Engineer: The target is the nuclease-related domain-containing protein from Coprococcus eutactus.

Target sequence: MKEDRIKIGEEFEEKVYEELKAKLPKDAIILRNMYFITDGYINSELGYKTVQMDIIVICKGVFVIECKFLKNEKYSKIENCKTDNKKYKGRLCAYRFVNGKETRIKKSLYGLNQNESHYRFLRDILIKRFGFVTIKAITVFGGISKDKLKIKKVKENNYIYHEFDLVGCLKWALDTWSFAPLNEKNVAEFLSKIELKDIGREEVHIKQVEYFLNTKISNYSI

Starting binder: MKEKDRKEFKRIYAELAKIVEEKKKTGKVDLEKAFDLADKLEDLLARGPGEKKKQEALRKLYEQLK

Analyst: Every structure and effect on binding here is a computed prediction, with nothing measured.

Engineer: What does p.Ala46Glu do in the binder's second helix?

Analyst: It ranks lower, so the parent sequence stays. Ala46 rests against target Trp177, and with glutamate the binder is not placed reliably. A larger, charged side chain may fit poorly in these surroundings.

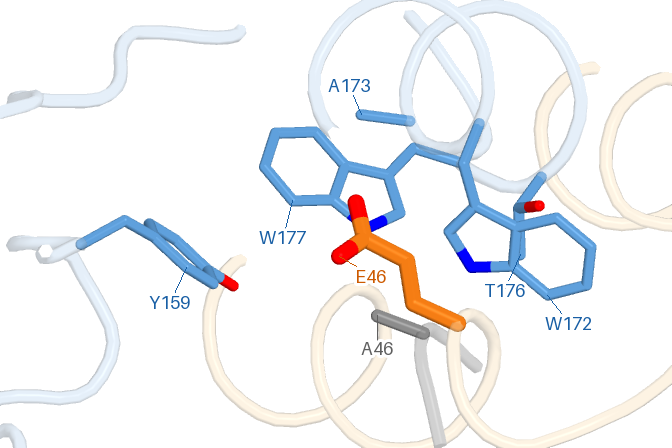
Mutation p.Ala46Glu overlaid on the parent pose, with the old side chain gray, the new one orange and target residues, including Trp177, blue. The close-ups each come from a single predicted structure, whose polar contacts are dashed; the description keeps to bonds found in a majority of the models.

Engineer: And p.Pro49Gly, in the following loop?

Analyst: The ranking is about level, and proline stays. Either residue only grazes target Trp172. Binder Ala46 loses its contact with target Trp177, at no evident cost.

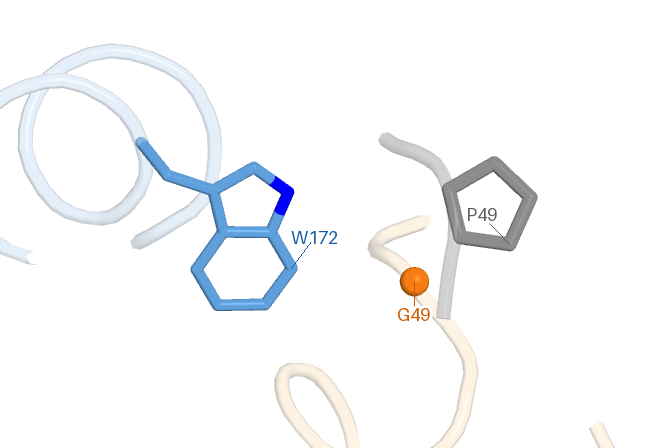
Mutation p.Pro49Gly beside target Trp172.

Engineer: What about p.Phe35Glu/p.Asp39Met/p.Asp43Ile, along helix 2?

Analyst: That ranks lower, with no dependable pose. In the parent sequence, Phe35 nestles among target Arg123, Ile127, Phe132 and Val133, while Asp39 and Asp43 form salt bridges with target Lys136 and Lys153, respectively. Putting charge on a greasy patch and removing it beside lysines could both hurt.

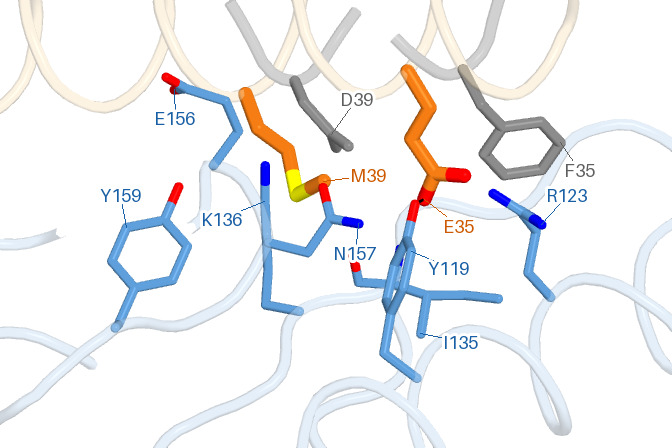
Mutations p.Phe35Glu/p.Asp39Met near target Tyr119, Arg123 and Lys136.

Engineer: How does p.Lys66Gln fare at the binder's C-terminus?

Analyst: It ranks far higher and becomes the parent sequence. Lysine hydrogen-bonds to the backbone of target Phe130, Phe132 and Pro181; glutamine keeps the Phe132 bond and leans on Pro181. Binder Leu31 also gains contact with target Gly131 and Phe132, and binder Phe35 with target Ile135. The shorter, neutral amide may let that hydrophobic region settle better.

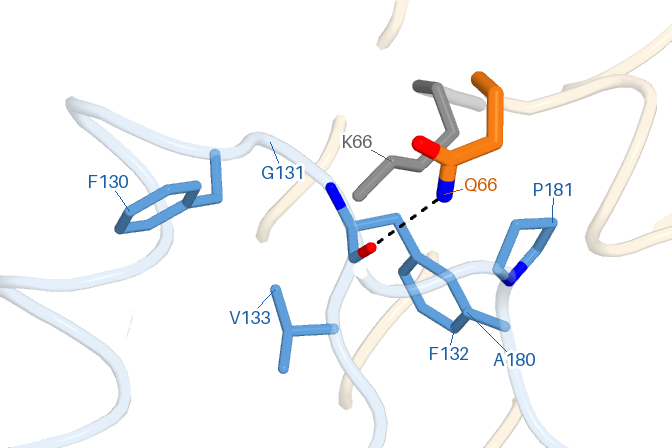
Mutation p.Lys66Gln with target Phe130, Phe132 and Pro181.

Engineer: What comes of p.Asp39Glu/p.Glu42Asp in helix 2?

Analyst: The pair ranks far lower. Glu39 forms a salt bridge with target Arg123 in place of Lys136 and sits near the like charge of target Glu156. Asp42 retains its position's bridge to Lys136. Charge is conserved, so side-chain reach probably matters, though neither mutation is isolated.

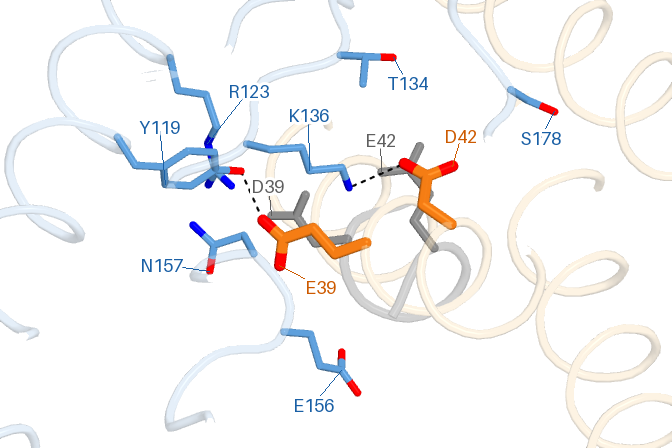
Mutations p.Asp39Glu/p.Glu42Asp among target Arg123, Lys136 and Glu156.

Engineer: And p.Gln55Lys, in helix 3?

Analyst: This ranks far lower. Gln55 hydrogen-bonds with target Thr176 and Ser178 and lies against Trp177, whereas lysine holds only Thr176. An amide can both donate and accept hydrogen bonds, and losing the Ser178 links may be the cost in this parent sequence.

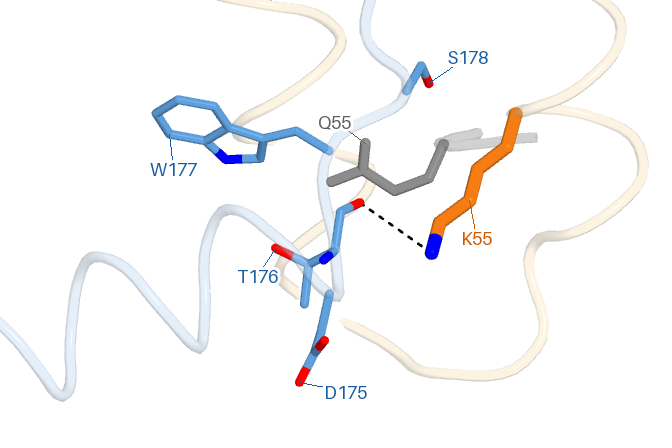
Mutation p.Gln55Lys beside target Thr176, Trp177 and Ser178.

Engineer: What happens with p.Asp36Thr/p.Asp39Phe/p.Tyr62Asp, across helices 2 and 3?

Analyst: It ranks far lower, and no trustworthy complex emerges. The binder gives up the aspartates that pair with target Arg123 and Lys136, and an acid replaces the ring covering target Phe132, Phe179 and Ala180. Any of these could contribute.

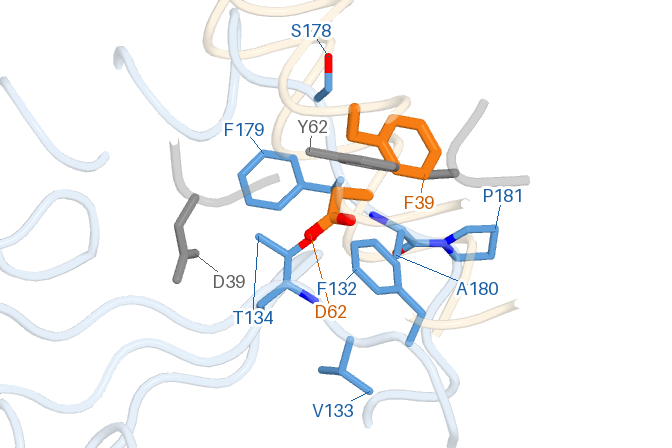
Mutations p.Asp39Phe/p.Tyr62Asp overlaid on the parent pose, with target Phe132, Phe179 and Ala180.

Engineer: The next step is p.Ala34Ser, in helix 2.

Analyst: Serine ranks far lower and leaves the binder's placement uncertain. Ala34 touches target Phe132, so a hydroxyl may be unwelcome against that nonpolar ring.

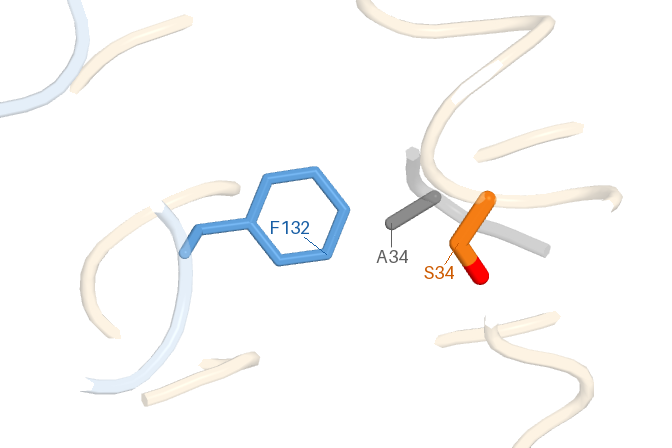
Mutation p.Ala34Ser next to target Phe132.

Engineer: How about p.Leu31Tyr/p.Glu42Gln/p.Ala46Glu, in the same helix?

Analyst: Together they rank higher and are carried forward. Tyr31 keeps leucine's contacts with target Ile127, Gly131 and Phe132. Gln42 trades the salt bridge to target Lys136 for contact with Trp177. Glu46 pairs with target Lys153 and hydrogen-bonds to Tyr159 and Trp177. That glutamate ranks lower alone in the starting binder, so its effect appears to depend on the surrounding sequence.

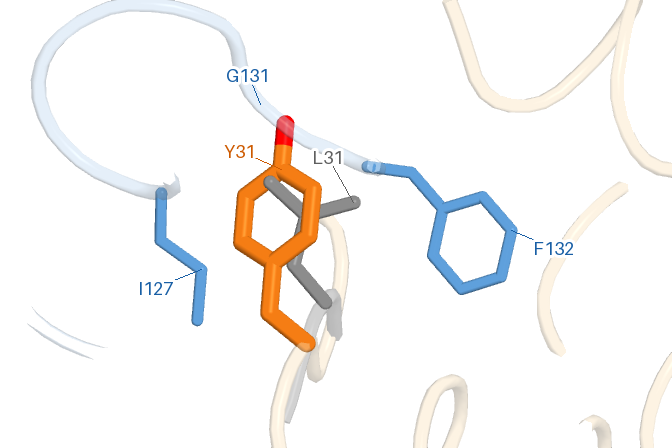
Mutation p.Leu31Tyr with target Ile127, Gly131 and Phe132.

Engineer: What does p.Gln55Lys/p.Tyr62Leu do in helix 3?

Analyst: It ranks far higher, giving a new parent sequence. Leu62 keeps the tyrosine's contacts with target Phe132 and Ala180 but leaves Ser178 and Phe179. Lys55 bonds to the backbone of target Asp175 and, unlike before, stays linked to Ser178. Binder Phe35 gains target Tyr119 and Asn157. The smaller leucine may let the helices reseat, but the parent sequence has also changed since lysine was tried alone, so leucine cannot take sole credit.

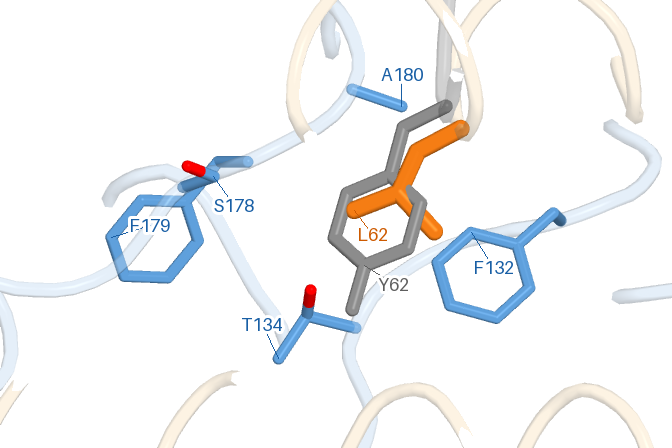
Mutation p.Tyr62Leu near target Phe132, Ser178 and Ala180.

Engineer: And p.Leu45Ala, in helix 2?

Analyst: Alanine ranks far lower. Leu45 only brushes target Thr176 and Ser178, and alanine makes no lasting contact, which hardly explains the drop. Binder Gln42 loses its hydrogen bonds to target Thr134 and Lys136, however, so leucine may support neighbouring residues.

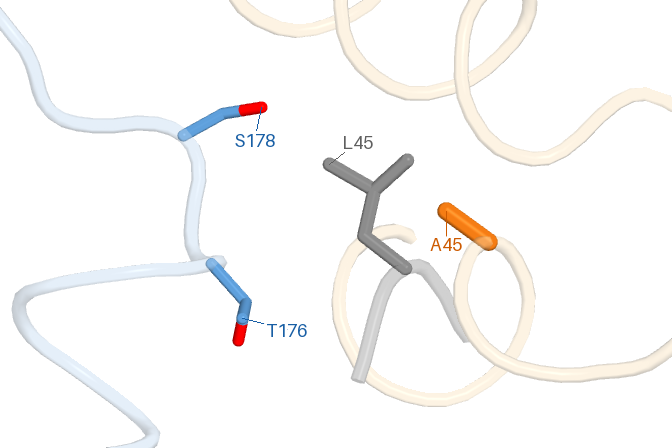
Mutation p.Leu45Ala near target Thr176 and Ser178.

Engineer: Where does p.Glu32Arg/p.Pro49Thr land?

Analyst: Lower than the parent sequence. In helix 2, Glu32 forms a salt bridge with target Arg120; arginine pairs with target Asp124 instead but sits close to the positive Arg123. Thr49 loses the contact proline now makes with target Trp172. Repulsion or lost packing could be responsible.

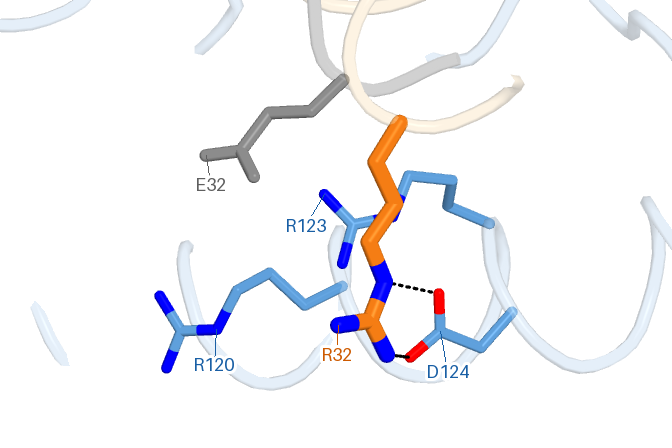
Mutation p.Glu32Arg among target Arg120, Arg123 and Asp124.

Engineer: What about p.Gln66Phe?

Analyst: It ranks far lower, without a reliable pose. Gln66 hydrogen-bonds to the backbone of target Phe132 and Pro181. A phenyl ring cannot do that, and its bulk may also be hard to accommodate.

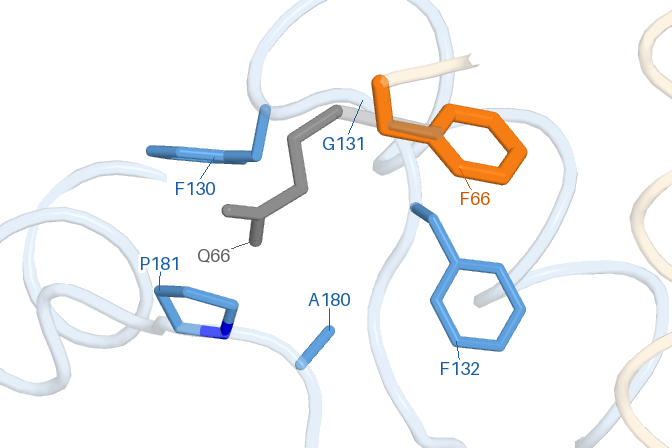
Mutation p.Gln66Phe beside target Phe132, Ala180 and Pro181.

Engineer: Next is p.Tyr31Leu/p.Phe35Gln/p.Gln66Arg.

Analyst: This step ranks far lower. Leu31 touches target Gly131 and Phe132 as well as Ile127, but Gln35 loses the ring's contacts with target Tyr119 and Ile135. Arg66 rests on target Pro181 without glutamine's hydrogen bonds. The losses at binder positions 35 and 66 are plausible causes, though they cannot be separated.

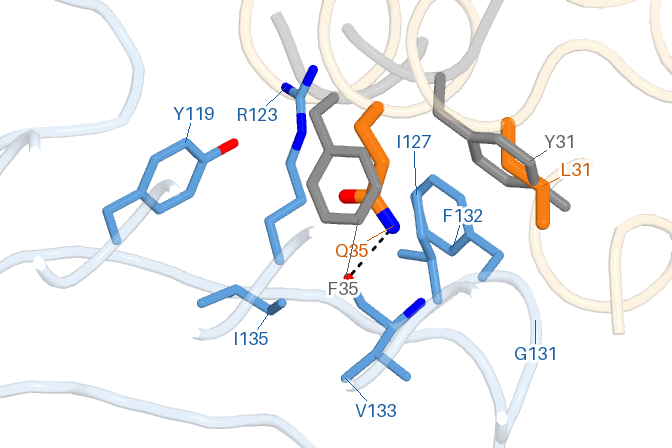
Mutations p.Tyr31Leu/p.Phe35Gln with target Tyr119, Ile127, Phe132 and Ile135.

Engineer: How does p.Glu32Met/p.Gln42Tyr compare?

Analyst: It ranks far lower, and the docking is uncertain. Methionine cannot form a salt bridge with target Arg120, and tyrosine may be too large for the spot where Gln42 hydrogen-bonds with target Thr134, Lys136 and Ser178.

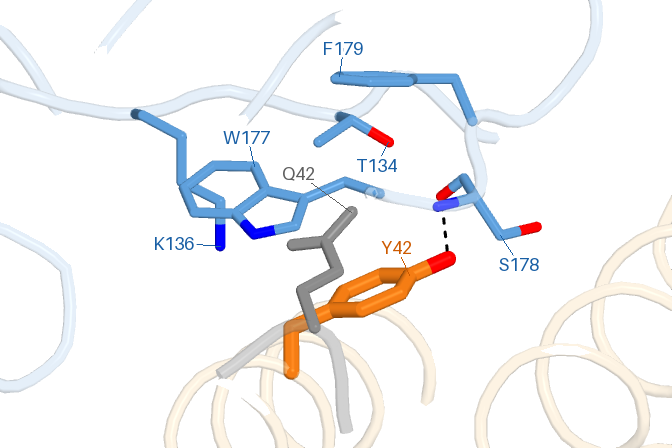
Mutation p.Gln42Tyr near target Thr134, Lys136 and Ser178.

Engineer: And p.Glu32Lys/p.Glu46Val/p.Leu58Ala?

Analyst: The combination ranks far lower. Lys32 loses the bridge to target Arg120 and brings positive charge near Arg123. Val46 lies against target Trp172 and Trp177 but lacks the backbone hydrogen bond Glu46 now makes to Trp172. In helix 3, Ala58 scarcely reaches target Ser178, where leucine fits snugly. The charge reversal is one suspect, as with Arg32.

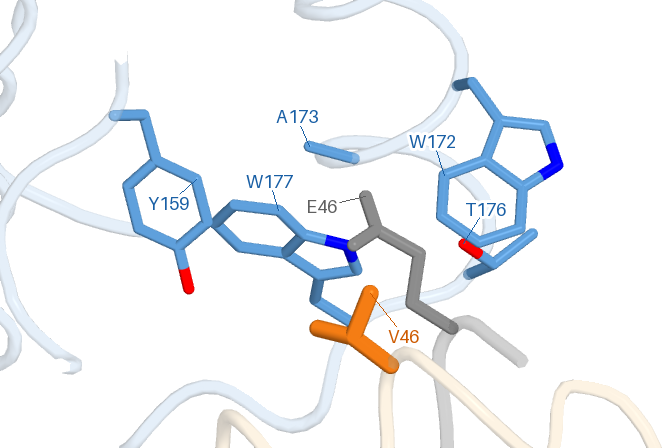
Mutation p.Glu46Val beside target Trp172 and Trp177.

Engineer: What follows from p.Glu46Asn/p.Lys55Glu/p.Gln66Ile?

Analyst: A far lower ranking, with no convincing placement. Glu55 cannot donate lysine's hydrogen bond to the backbone of target Asp175, and Ile66 has no polar side chain to offer the backbone of target Phe132. The effect of Asn46 near target Trp172 is unclear.

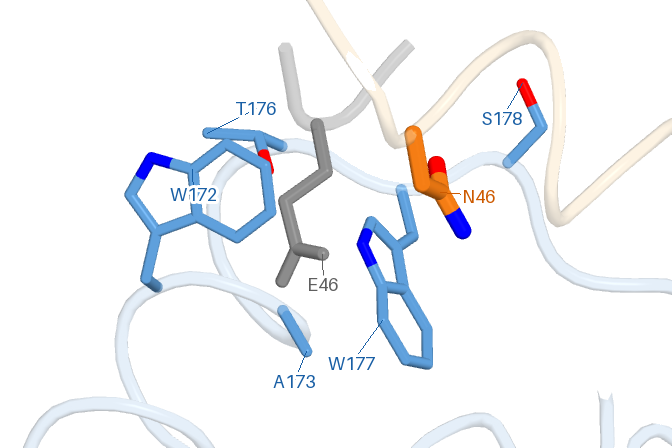
Mutation p.Glu46Asn with target Trp172, Thr176 and Trp177.

Engineer: And p.Tyr31Ser/p.Pro49Leu/p.Lys55Trp?

Analyst: That ranks far lower, and the pose is unresolved. Ser31 offers less surface to target Ile127, Leu49 may loosen the binder loop beside target Trp172, and Trp55 may crowd target Asp175 and Ser178. Their individual effects are unknown.

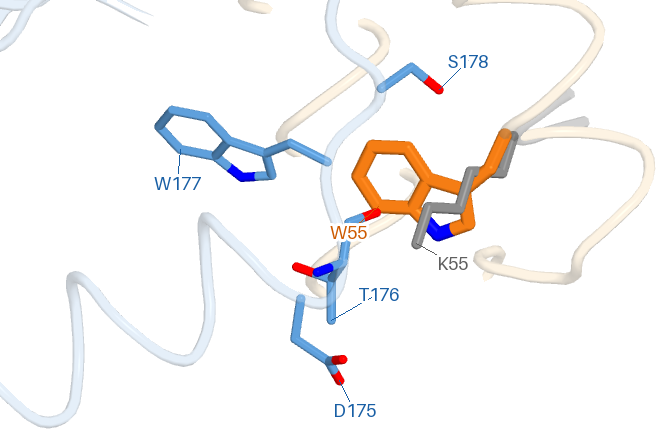
Mutation p.Lys55Trp overlaid on the parent pose, near target Asp175 and Ser178.

Engineer: Which design is best overall?

Analyst: The one carrying p.Leu31Tyr/p.Glu42Gln/p.Ala46Glu/p.Gln55Lys/p.Tyr62Leu/p.Lys66Gln. It ranks far higher than the start, and its interface is predicted with confidence.

Final binder: MKEKDRKEFKRIYAELAKIVEEKKKTGKVDYEKAFDLADKLQDLLERGPGEKKKKEALRKLLEQLQ

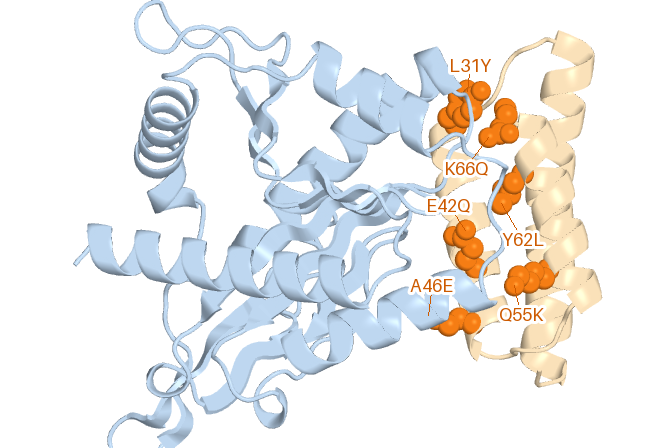
The whole final complex, with the target pale blue, the binder pale orange and side chains that differ from the start as orange spheres.

Engineer: So what does this target want from a binder?

Analyst: The predictions favor a nonpolar face over target Ile127 and Phe132. The binder's aromatic Phe35 is central, accompanied by Tyr31, Leu62 and Leu65 and small alanines at 34 and 38.

Around that face, they favor acids at binder positions 32, 39 and 43, facing target Arg120, Lys136 and Lys153. Hydrogen bonds come from binder Gln42 and from Gln66, whose benefit is the only one shown by a single mutation. Binder Leu45 appears to matter despite little direct contact, while Glu46 and Lys55 are favored only as parts of combinations.

They disfavor added polarity at binder position 34, a phenyl ring at 66 and trimming Leu45. Less certainly, because the mutations come in groups, they also disfavor positive charge at 32, polar replacements for Phe35, replacing Asp39 and an acid at 62.